Scientist: An exposed leucine, the second of two in a row on a loop, sits in the middle of this site, with both antibody chains around it. The target is a T9SS type A sorting domain-containing protein from Flavobacteriaceae, possibly just one domain of it.

The target sequence is: MYPNPVSNQLIIEAKEEIQKITIYNLLGKDVLAKKQVNKTTTIQTSGLQKGVYIVKMTINGKESISKFIKK

The starting antibody Fv is: VH: EVQLVESGGGLVQPGRSLRLSCAASGFTSKDDVTHWVRQAPGKGLEWVSGINYDSSSIDYADSVKGRFTISRDNAKNSLYLQMNSLRAEDTALYYCAKATLYSGGSISLYYYWGQGTLVTVSS VL: DIQMTQSPSSLSASVGDRVTITCRASQSVGLFVNWFQHKPGKAPKLLIYGADLLSSGVPSRFSGSGSGTDFTLTISSLQPEDFATYYCQQYKKYPVLTFGQGTKLEIK

This is the structural model for those sequences.
Amino acid sequence: MYPNPVSNQLIIEAKEEIQKITIYNLLGKDVLAKKQVNKTTTIQTSGLQKGVYIVKMTINGKESISKFIKK
Amino acid sequence: EVQLVESGGGLVQPGRSLRLSCAASGFTSKDDVTHWVRQAPGKGLEWVSGINYDSSSIDYADSVKGRFTISRDNAKNSLYLQMNSLRAEDTALYYCAKATLYSGGSISLYYYWGQGTLVTVSS
Amino acid sequence: DIQMTQSPSSLSASVGDRVTITCRASQSVGLFVNWFQHKPGKAPKLLIYGADLLSSGVPSRFSGSGSGTDFTLTISSLQPEDFATYYCQQYKKYPVLTFGQGTKLEIK
Repeated sequence: MYPNPVSNQLIIEAKEEIQKITIYNLLGKDVLAKKQVNKTTTIQTSGLQKGVYIVKMTINGKESISKFIKK
Repeated sequence: EVQLVESGGGLVQPGRSLRLSCAASGFTSKDDVTHWVRQAPGKGLEWVSGINYDSSSIDYADSVKGRFTISRDNAKNSLYLQMNSLRAEDTALYYCAKATLYSGGSISLYYYWGQGTLVTVSS
Repeated sequence: DIQMTQSPSSLSASVGDRVTITCRASQSVGLFVNWFQHKPGKAPKLLIYGADLLSSGVPSRFSGSGSGTDFTLTISSLQPEDFATYYCQQYKKYPVLTFGQGTKLEIK
């Protein structure tokens, strides 16, 4: 995932097609979601308040979790 | 400074009702979740119910579903817990807690708690 | 429902000790874990949020780690004011919370 920190766009690259991406704020509320995206996708983040966000991705039935900072 | 003050606790008989209130003062945020959390004598913290700012997300612990109702009045900056069909196991110190994101220059997670209001359910 | 099981339930330690408290979720909660300190007669205090982020005003001797089902709170050098009960809390399914049963940390 890059850039981190992010301003307007978060780029997510994977080796396989991404089944689902969900972005959550620190309260645990989902604020963005995408399904059935290619190996590379661009997430528009200009509407997010600055802070720390949690990203959950599902690839080949497996979940991964990471964080990014919105500048 | 955010302050939370609970009220409405007391001694009641099983099967009766009480309504708890939580008055908030200080700044408010549209990105909050407010909860009732209780602690029975000699026990740990137990989540009871939570509600987001616009009341679009509400949920309850299984032990209170169907008996308790959470609500909020944003004009009065207040949170409520209507407790019906009270049981002895509902005896606890009830806390009001607010989780919020502060947006004043840097955004972080903040938790604010009241000091609690005591509910005793006894014959 | 997601259950949170803390270990140990209680523990005795001396000032200066390194203390580790663990929390296990019954299913993955990702990074959606907070840690609270609770002293008698006081309201709970947030220490760690998002599994590993230090809350404002909390001393740097407190740290959190973990993801998925296994989480750890560490106090690197125990101070007299750190004797309290500690709770983990999951918040994966907004707005639902679950607390662990607590870990009472006592002076040895």

How should I read the candidates?

Colleague: The structures and the effects on binding all come from computed models, not measurements. Each candidate is compared with the parent sequence, the best design so far. Binder residues carry VH or VL, and numbering is sequential along each chain rather than following an antibody scheme.

Scientist: What does VH p.Leu109Ile do in CDR-H3?

Colleague: It makes the Fv less likely to bind, by the model. VH Leu109 rests against target Leu26, while isoleucine touches both Leu26 and Leu27. Branching nearer the backbone may fit less comfortably, but the contacts alone don't explain the loss.

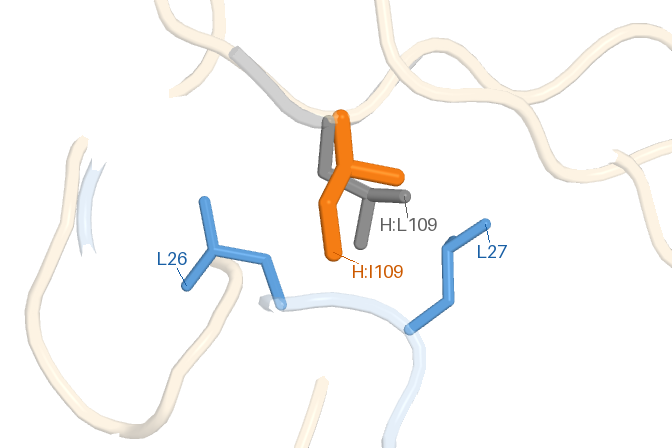
VH p.Leu109Ile is shown with target Leu26 and Leu27, the old side chain in gray, the new in orange and the target residues in blue. In every panel, a dashed line is a polar contact in that particular model; the discussion ignores those that don't recur across predictions.

Scientist: How about VL p.Phe32Glu in CDR-L1 with VL p.Tyr94Phe in CDR-L3?

Colleague: That candidate is far less likely to bind, and the model cannot place it reliably. In the parent sequence, VL Phe32 covers target Tyr24, Gly28 and Ile54, and VL Tyr94 lies along target Leu27, Gly28 and Lys29. A carboxylate on a largely nonpolar patch is plausibly costly, though the lost tyrosine hydroxyl could also matter.

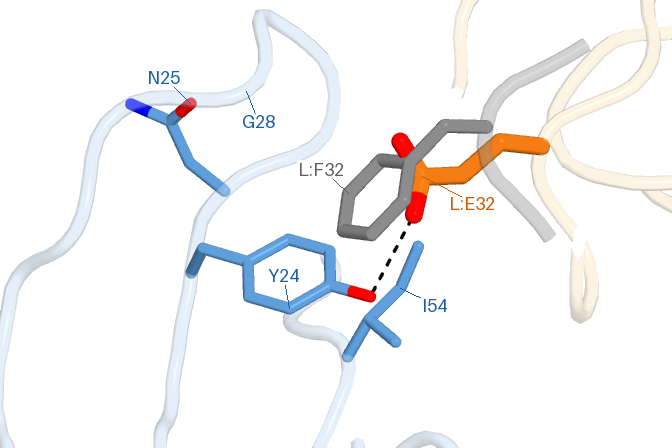
VL p.Phe32Glu is shown with target Tyr24, Asn25, Gly28 and Ile54.

Scientist: And VH p.Ile107Tyr in CDR-H3, paired with VL p.Lys93Gln in CDR-L3?

Colleague: By the model, it is about as likely to bind as the parent sequence, which stays. VH Ile107 contacts target Lys50, and the larger tyrosine also reaches Gly51. Neither residue at VL 93 keeps a consistent contact with the target.

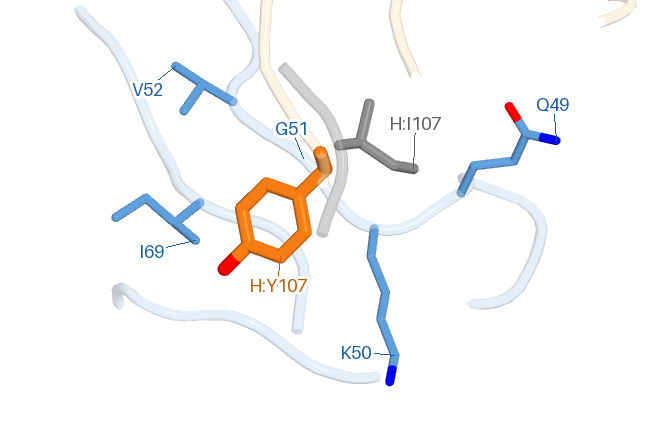
VH p.Ile107Tyr appears beside target Gln49, Lys50, Gly51, Val52 and Ile69.

Scientist: What comes of VH p.Asp31Thr in CDR-H1, VH p.Leu101Met in CDR-H3 and VL p.Leu31Gln in CDR-L1?

Colleague: Binding becomes less likely in the model. VH 31 only grazes target Leu27 and Gln49 either way, and VH Met101 keeps the leucine's contacts with target Asn25, Leu26 and Leu27. VL Gln31 still meets target Ile65 but trades packing against Lys67 for a hydrogen bond, while VL Leu53 shifts from target Val52 to Lys67. More flexible side chains may cost more to hold in place, but no substitution is isolated.

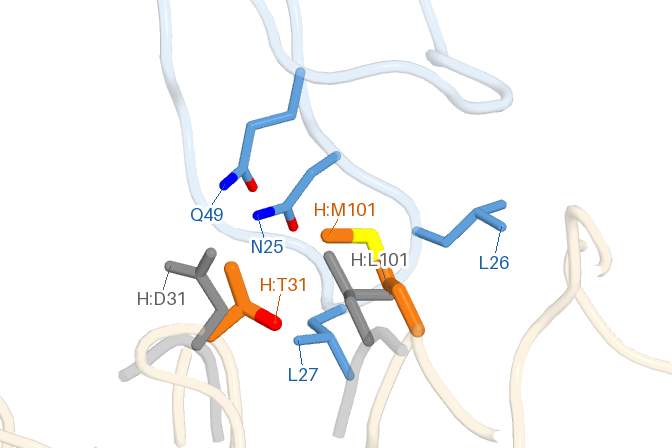
VH p.Leu101Met and VH p.Asp31Thr are shown with target Asn25, Leu26, Leu27 and Gln49.

Scientist: Suppose CDR-H3 takes VH p.Gly105Tyr and VH p.Ile107Asn, along with VL p.Phe32Ser?

Colleague: The model finds that less likely to bind. VH 105 has no lasting contact before or after, and VH 107 moves from target Lys50 to Gly51. VL Ser32 merely brushes target Ile54, leaving the phenylalanine's patch mostly uncovered. VL Tyr91 exchanges its hydrogen bond to the target Leu26 backbone for packing, and VL Lys92 nears the similarly charged target Lys56. Losing the ring is a plausible cause among several.

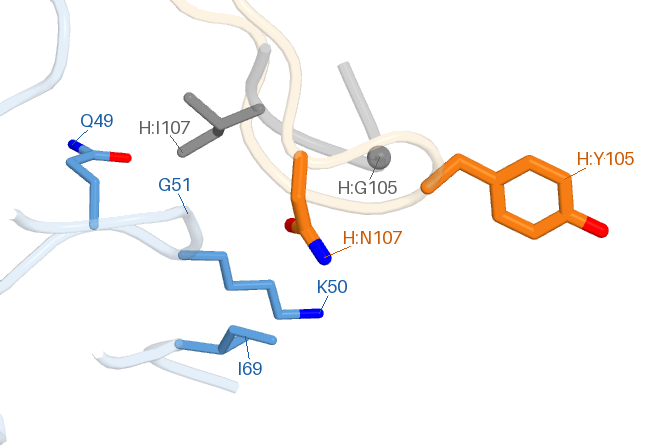
VH p.Ile107Asn and VH p.Gly105Tyr appear with target Gln49, Lys50, Gly51 and Ile69.

Scientist: What about VH p.Ala99Gln and VH p.Leu101Val in CDR-H3, plus VL p.Tyr94Leu?

Colleague: This one is far less likely to bind, by the model, and has no dependable bound structure. All three original residues border target Leu27, VH Ala99 only lightly. Enlarging one and shrinking the others may spoil the fit around that leucine.

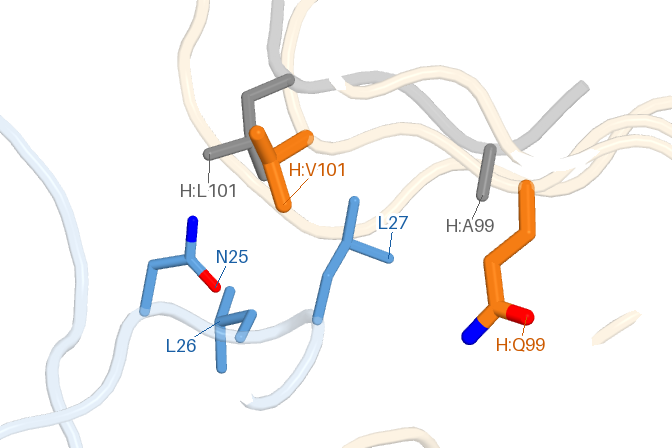
VH p.Leu101Val and VH p.Ala99Gln are drawn with target Asn25, Leu26 and Leu27.

Scientist: How does VH p.Ser108Met in CDR-H3 fare with VL p.Tyr91Phe and VL p.Tyr94Trp in CDR-L3?

Colleague: It is predicted to be less likely to bind. VH 108 loses its faint touch on target Leu26. VL Phe91 stays against target Leu27 and Gly28 but lacks the hydroxyl that bonds to the Leu26 backbone. VL Trp94 keeps only target Gly28, giving up Leu27 and Lys29, so the bigger ring may sit poorly. The individual effects can't be separated here.

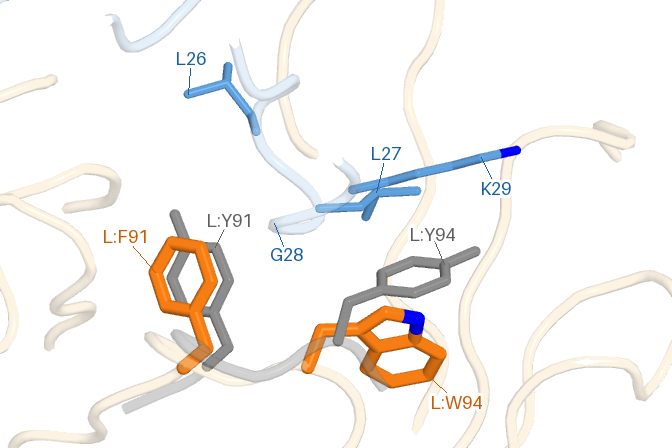
VL p.Tyr91Phe and VL p.Tyr94Trp are shown with target Leu26, Leu27, Gly28 and Lys29.

Scientist: And VL p.Leu31Ile together with VL p.Gly50Phe in CDR-L2?

Colleague: By the model, the pair is less likely to bind. VL Ile31 adds target Ile54 to the existing Ile65 and Lys67 contacts. VL Gly50 just skims target Lys67, whereas phenylalanine meets Leu26, Val52 and Ile54. The added nonpolar contact doesn't explain the result, though crowding is possible.

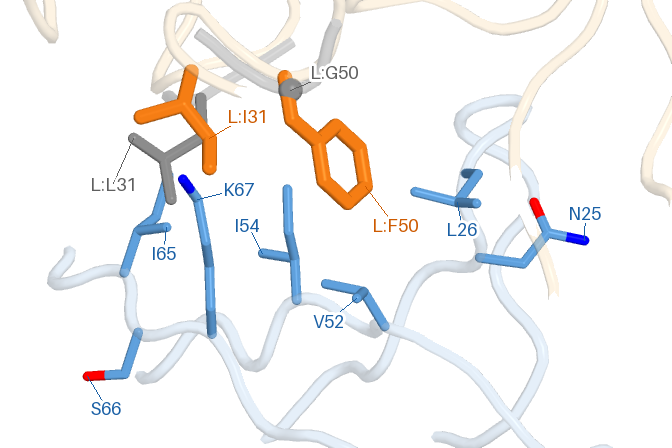
VL p.Leu31Ile and VL p.Gly50Phe appear with target residues including Leu26, Val52, Ile54, Ile65 and Lys67.

Scientist: What happens with VH p.Ile107Tyr and, in CDR-L3, VL p.Lys92Arg?

Colleague: The candidate is more likely to bind, by the model, and becomes the parent sequence. Where isoleucine meets only target Lys50, VH Tyr107 spreads over Lys50, Gly51, Val52 and Ile69. VL Lys92 hardly reaches target Gly28, but arginine hydrogen-bonds to target Tyr24, despite the positive Lys56 nearby. The same tyrosine brings no gain alongside VL p.Lys93Gln, so the arginine or the pairing probably matters.

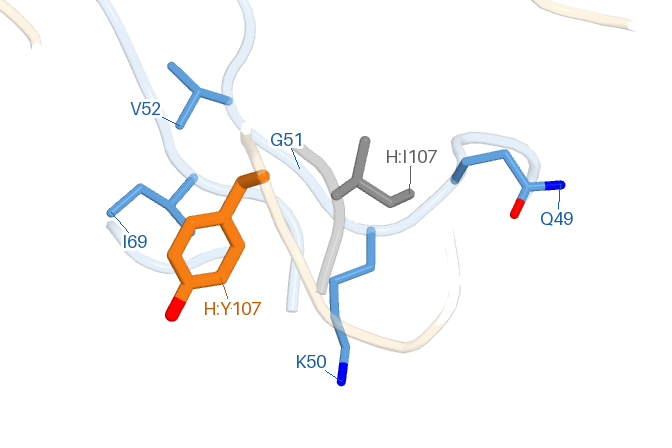
VH p.Ile107Tyr is drawn with target Gln49, Lys50, Gly51, Val52 and Ile69.

Scientist: What does VH p.Gly105Asp do alone?

Colleague: The modelled likelihood of binding is essentially unchanged, so it isn't kept. Glycine and aspartate both only graze target Lys50, and the opposite charges form no salt bridge.

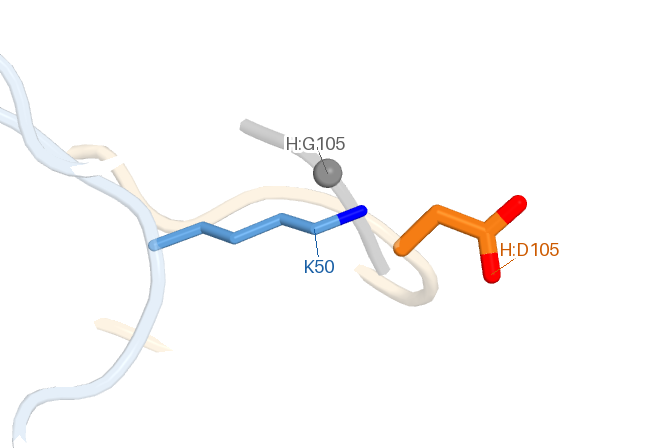
VH p.Gly105Asp is shown with target Lys50.

Scientist: And VH p.Gly105Asp combined with VH p.Asp31Asn and, in CDR-H3, VH p.Ser106Pro?

Colleague: Together they make binding more likely in the model, and all three enter the parent sequence. VH Asn31 lightly touches target Asn25 as well as Leu27, while VH Asp105 has no stable contact. VH Pro106 leans on target Lys50, where serine makes no regular contact, and VH Tyr107 gains a hydrogen bond to the target Lys70 backbone. Proline may stiffen the loop in a useful shape, though its contribution isn't isolated.

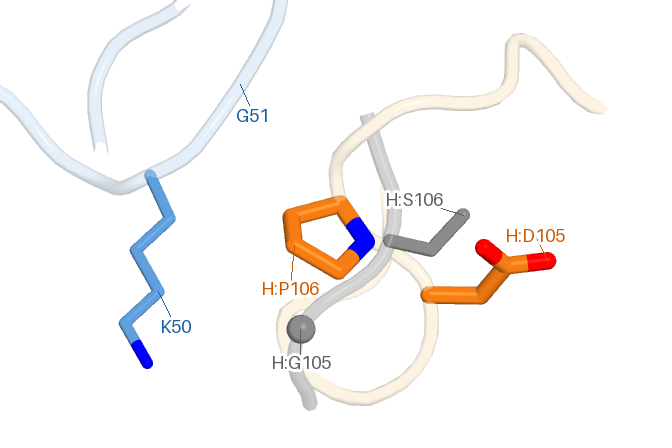
VH p.Ser106Pro and VH p.Gly105Asp appear with target Lys50 and Gly51.

Scientist: What follows from VH p.Asn31Asp with VH p.Tyr107Ala?

Colleague: The model makes that far less likely to bind. VH Asp31 remains peripheral, brushing target Leu27 and Gln49. VH Ala107 retains target Lys50 but loses Gly51, Val52, Ile69 and the Lys70 hydrogen bond, and VH Pro106 comes off Lys50. Removing the ring looks like the larger factor, although the reversion may contribute.

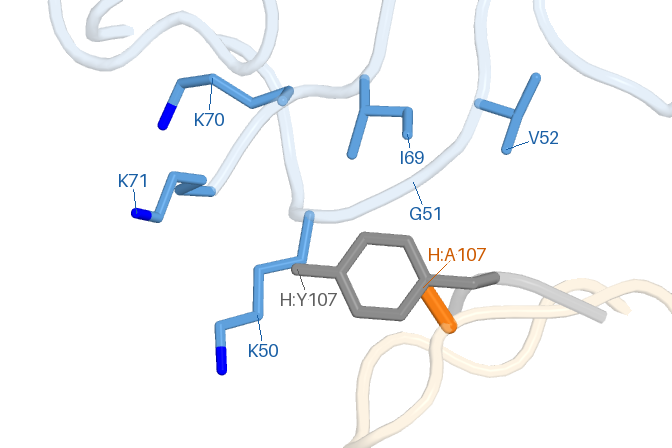
VH p.Tyr107Ala is shown with target Lys50, Gly51, Val52, Ile69, Lys70 and Lys71.

Scientist: How about VH p.Asp32Gly in CDR-H1, with VH p.Ser108Pro and VL p.Tyr94Val?

Colleague: Binding is far less likely, by the model. VH 32 still skims target Leu27, VH 108 loses its slight contact with target Leu26, and VL Val94 reaches only Gly28 of the target stretch that tyrosine covers. VH Leu109 picks up target Leu26, but VH Val33 leaves target Leu27 and VH Tyr107 leaves target Lys50 and Gly51. Glycine and proline both alter backbone freedom, which might explain such scattered changes.

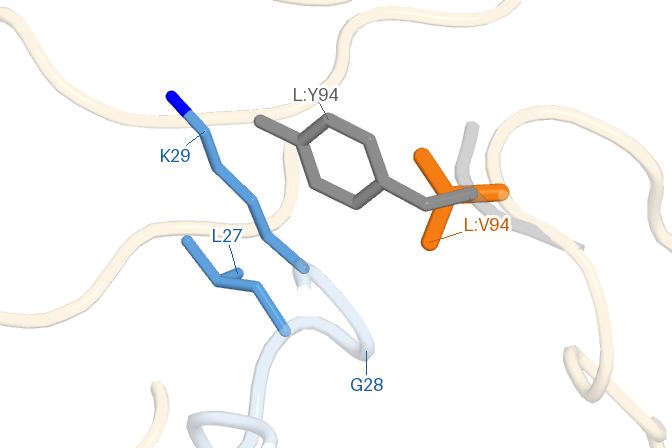
VL p.Tyr94Val is drawn with target Leu27, Gly28 and Lys29.

Scientist: What is the effect of VH p.Leu101Phe by itself?

Colleague: It leaves the Fv less likely to bind in the model. The ring keeps target Asn25 and Leu27 but loses Leu26. VL Tyr91 also loses its bond to the target Leu26 backbone, and VL Leu31 loses a contact with target Ile54. A broad, rigid ring seems to fit this loop less well than leucine.

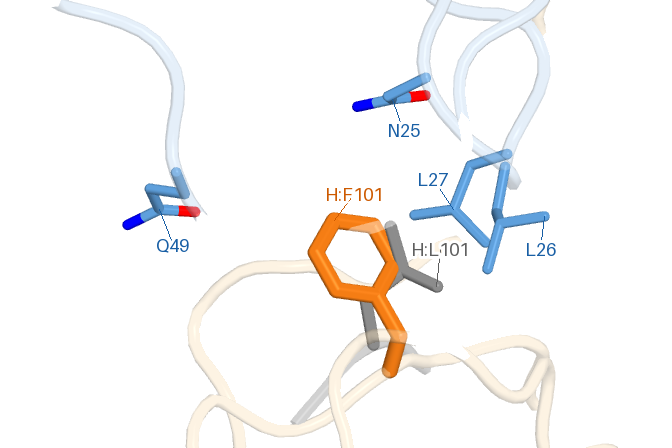
VH p.Leu101Phe appears with target Asn25, Leu26, Leu27 and Gln49.

Scientist: And VL p.Gly30Arg in CDR-L1?

Colleague: That is less likely to bind, by the model. Glycine scarcely touches target Ile65, whereas arginine lies against Ile65 and Lys56 and forms a salt bridge with target Glu63. It also brings positive charge close to Lys56, while VL Arg92 moves away from that lysine and loses its bond to target Tyr24. Repulsion and displacement may outweigh the new bridge.

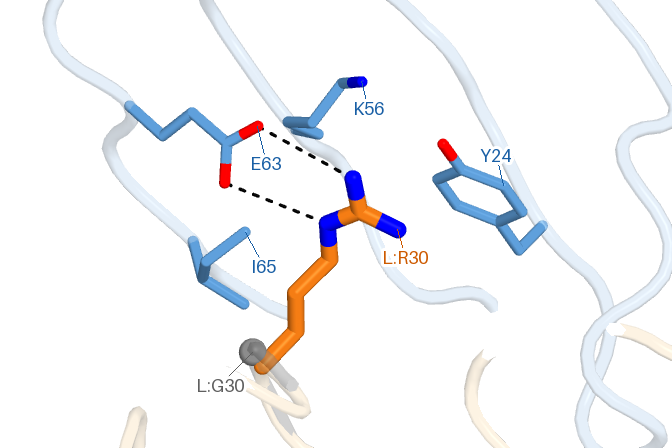
VL p.Gly30Arg is shown with target Tyr24, Lys56, Glu63 and Ile65.

Scientist: What about VH p.Tyr107Glu with VL p.Arg92Lys?

Colleague: The model rates it far less likely to bind. VH Glu107 holds only target Val52, losing the tyrosine's other packing and its backbone bond without pairing with a nearby lysine. VL Lys92 gives up the bond to target Tyr24 and just grazes Gly28. Either loss could contribute.

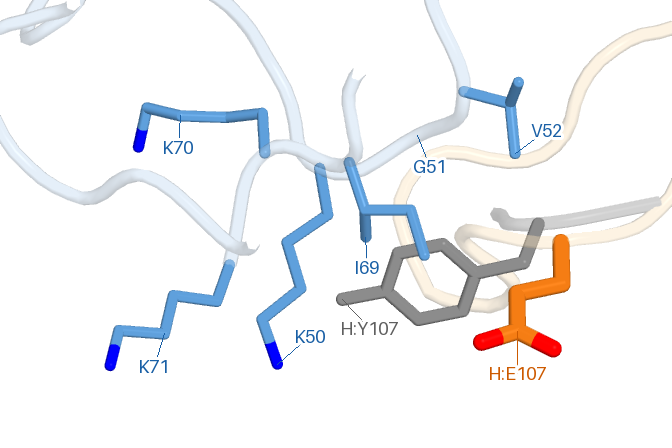
VH p.Tyr107Glu is drawn with target Lys50, Gly51, Val52, Ile69, Lys70 and Lys71.

Scientist: What does VL p.Tyr91Phe do on its own?

Colleague: It makes binding more likely, by the model, and is carried forward. The ring stays on target Leu27 and Gly28, while the hydrogen bond to the Leu26 backbone disappears. VL Phe32 gains target Ile65, VH Leu101 loses target Leu26, and VL Leu31 loses target Ile54. Perhaps the bond doesn't repay the cost of taking the hydroxyl out of water. The earlier setback involving this substitution may reflect its companions or the different parent sequence.

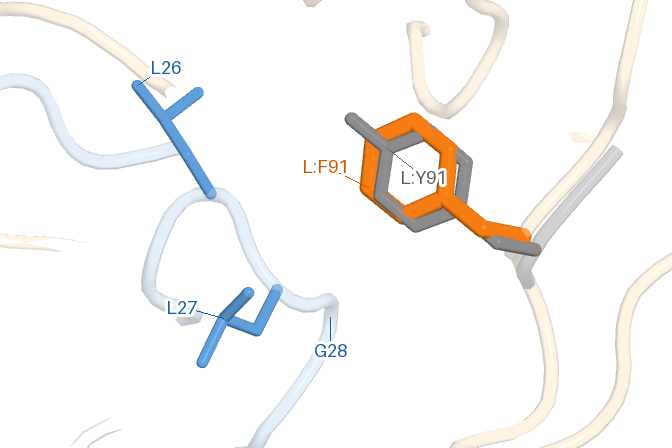
VL p.Tyr91Phe appears with target Leu26, Leu27 and Gly28.

Scientist: Which design is best overall?

Colleague: That one, which the model finds far more likely to bind than the start, with a confidently predicted interface. It carries p.Asp31Asn, p.Gly105Asp, p.Ser106Pro and p.Ile107Tyr in VH, and p.Tyr91Phe and p.Lys92Arg in VL.

Its sequence is: VH: EVQLVESGGGLVQPGRSLRLSCAASGFTSKNDVTHWVRQAPGKGLEWVSGINYDSSSIDYADSVKGRFTISRDNAKNSLYLQMNSLRAEDTALYYCAKATLYSGDPYSLYYYWGQGTLVTVSS VL: DIQMTQSPSSLSASVGDRVTITCRASQSVGLFVNWFQHKPGKAPKLLIYGADLLSSGVPSRFSGSGSGTDFTLTISSLQPEDFATYYCQQFRKYPVLTFGQGTKLEIK

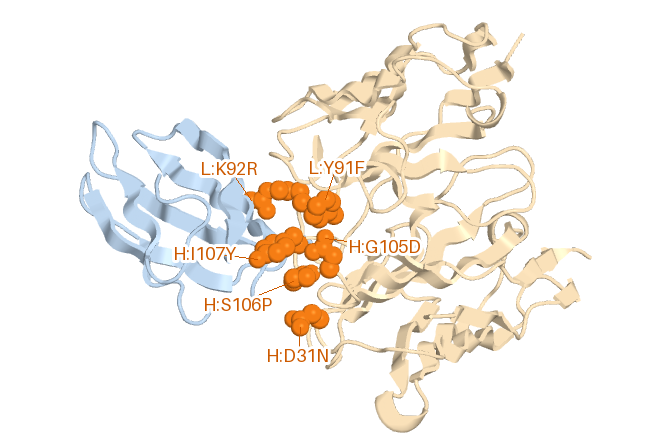
The whole final complex is shown with the target pale blue, the binder pale orange and the side chains that differ from the start as orange spheres.

Scientist: So what does this target want from a binder?

Colleague: The predictions favor a close, mostly nonpolar fit around target Leu26, Leu27 and Gly28, supplied by VH Val33 and Leu101 and the rings of VL Tyr49, Phe91 and Tyr94. They also favor an aromatic side chain on each flank: VL Phe32 over target Tyr24 and Ile54, and VH Tyr107, beside VH Pro106, across target Lys50 to Val52 and Ile69. Polar contacts complete the interface, with VL Arg92 bonding to target Tyr24, VH Asn31 to target Gln49, and VL Asp52 and the VL Gly50 backbone to target Lys67.

They disfavor a ring at VH 101, isoleucine at VH 109 and arginine at VL 30. From combined substitutions, and so less certainly, they also argue against removing the rings at VH 107, VL 32 or VL 94, and against filling VL 50. Added contacts alone are a poor guide to predicted binding here, so each needs weighing against what it displaces.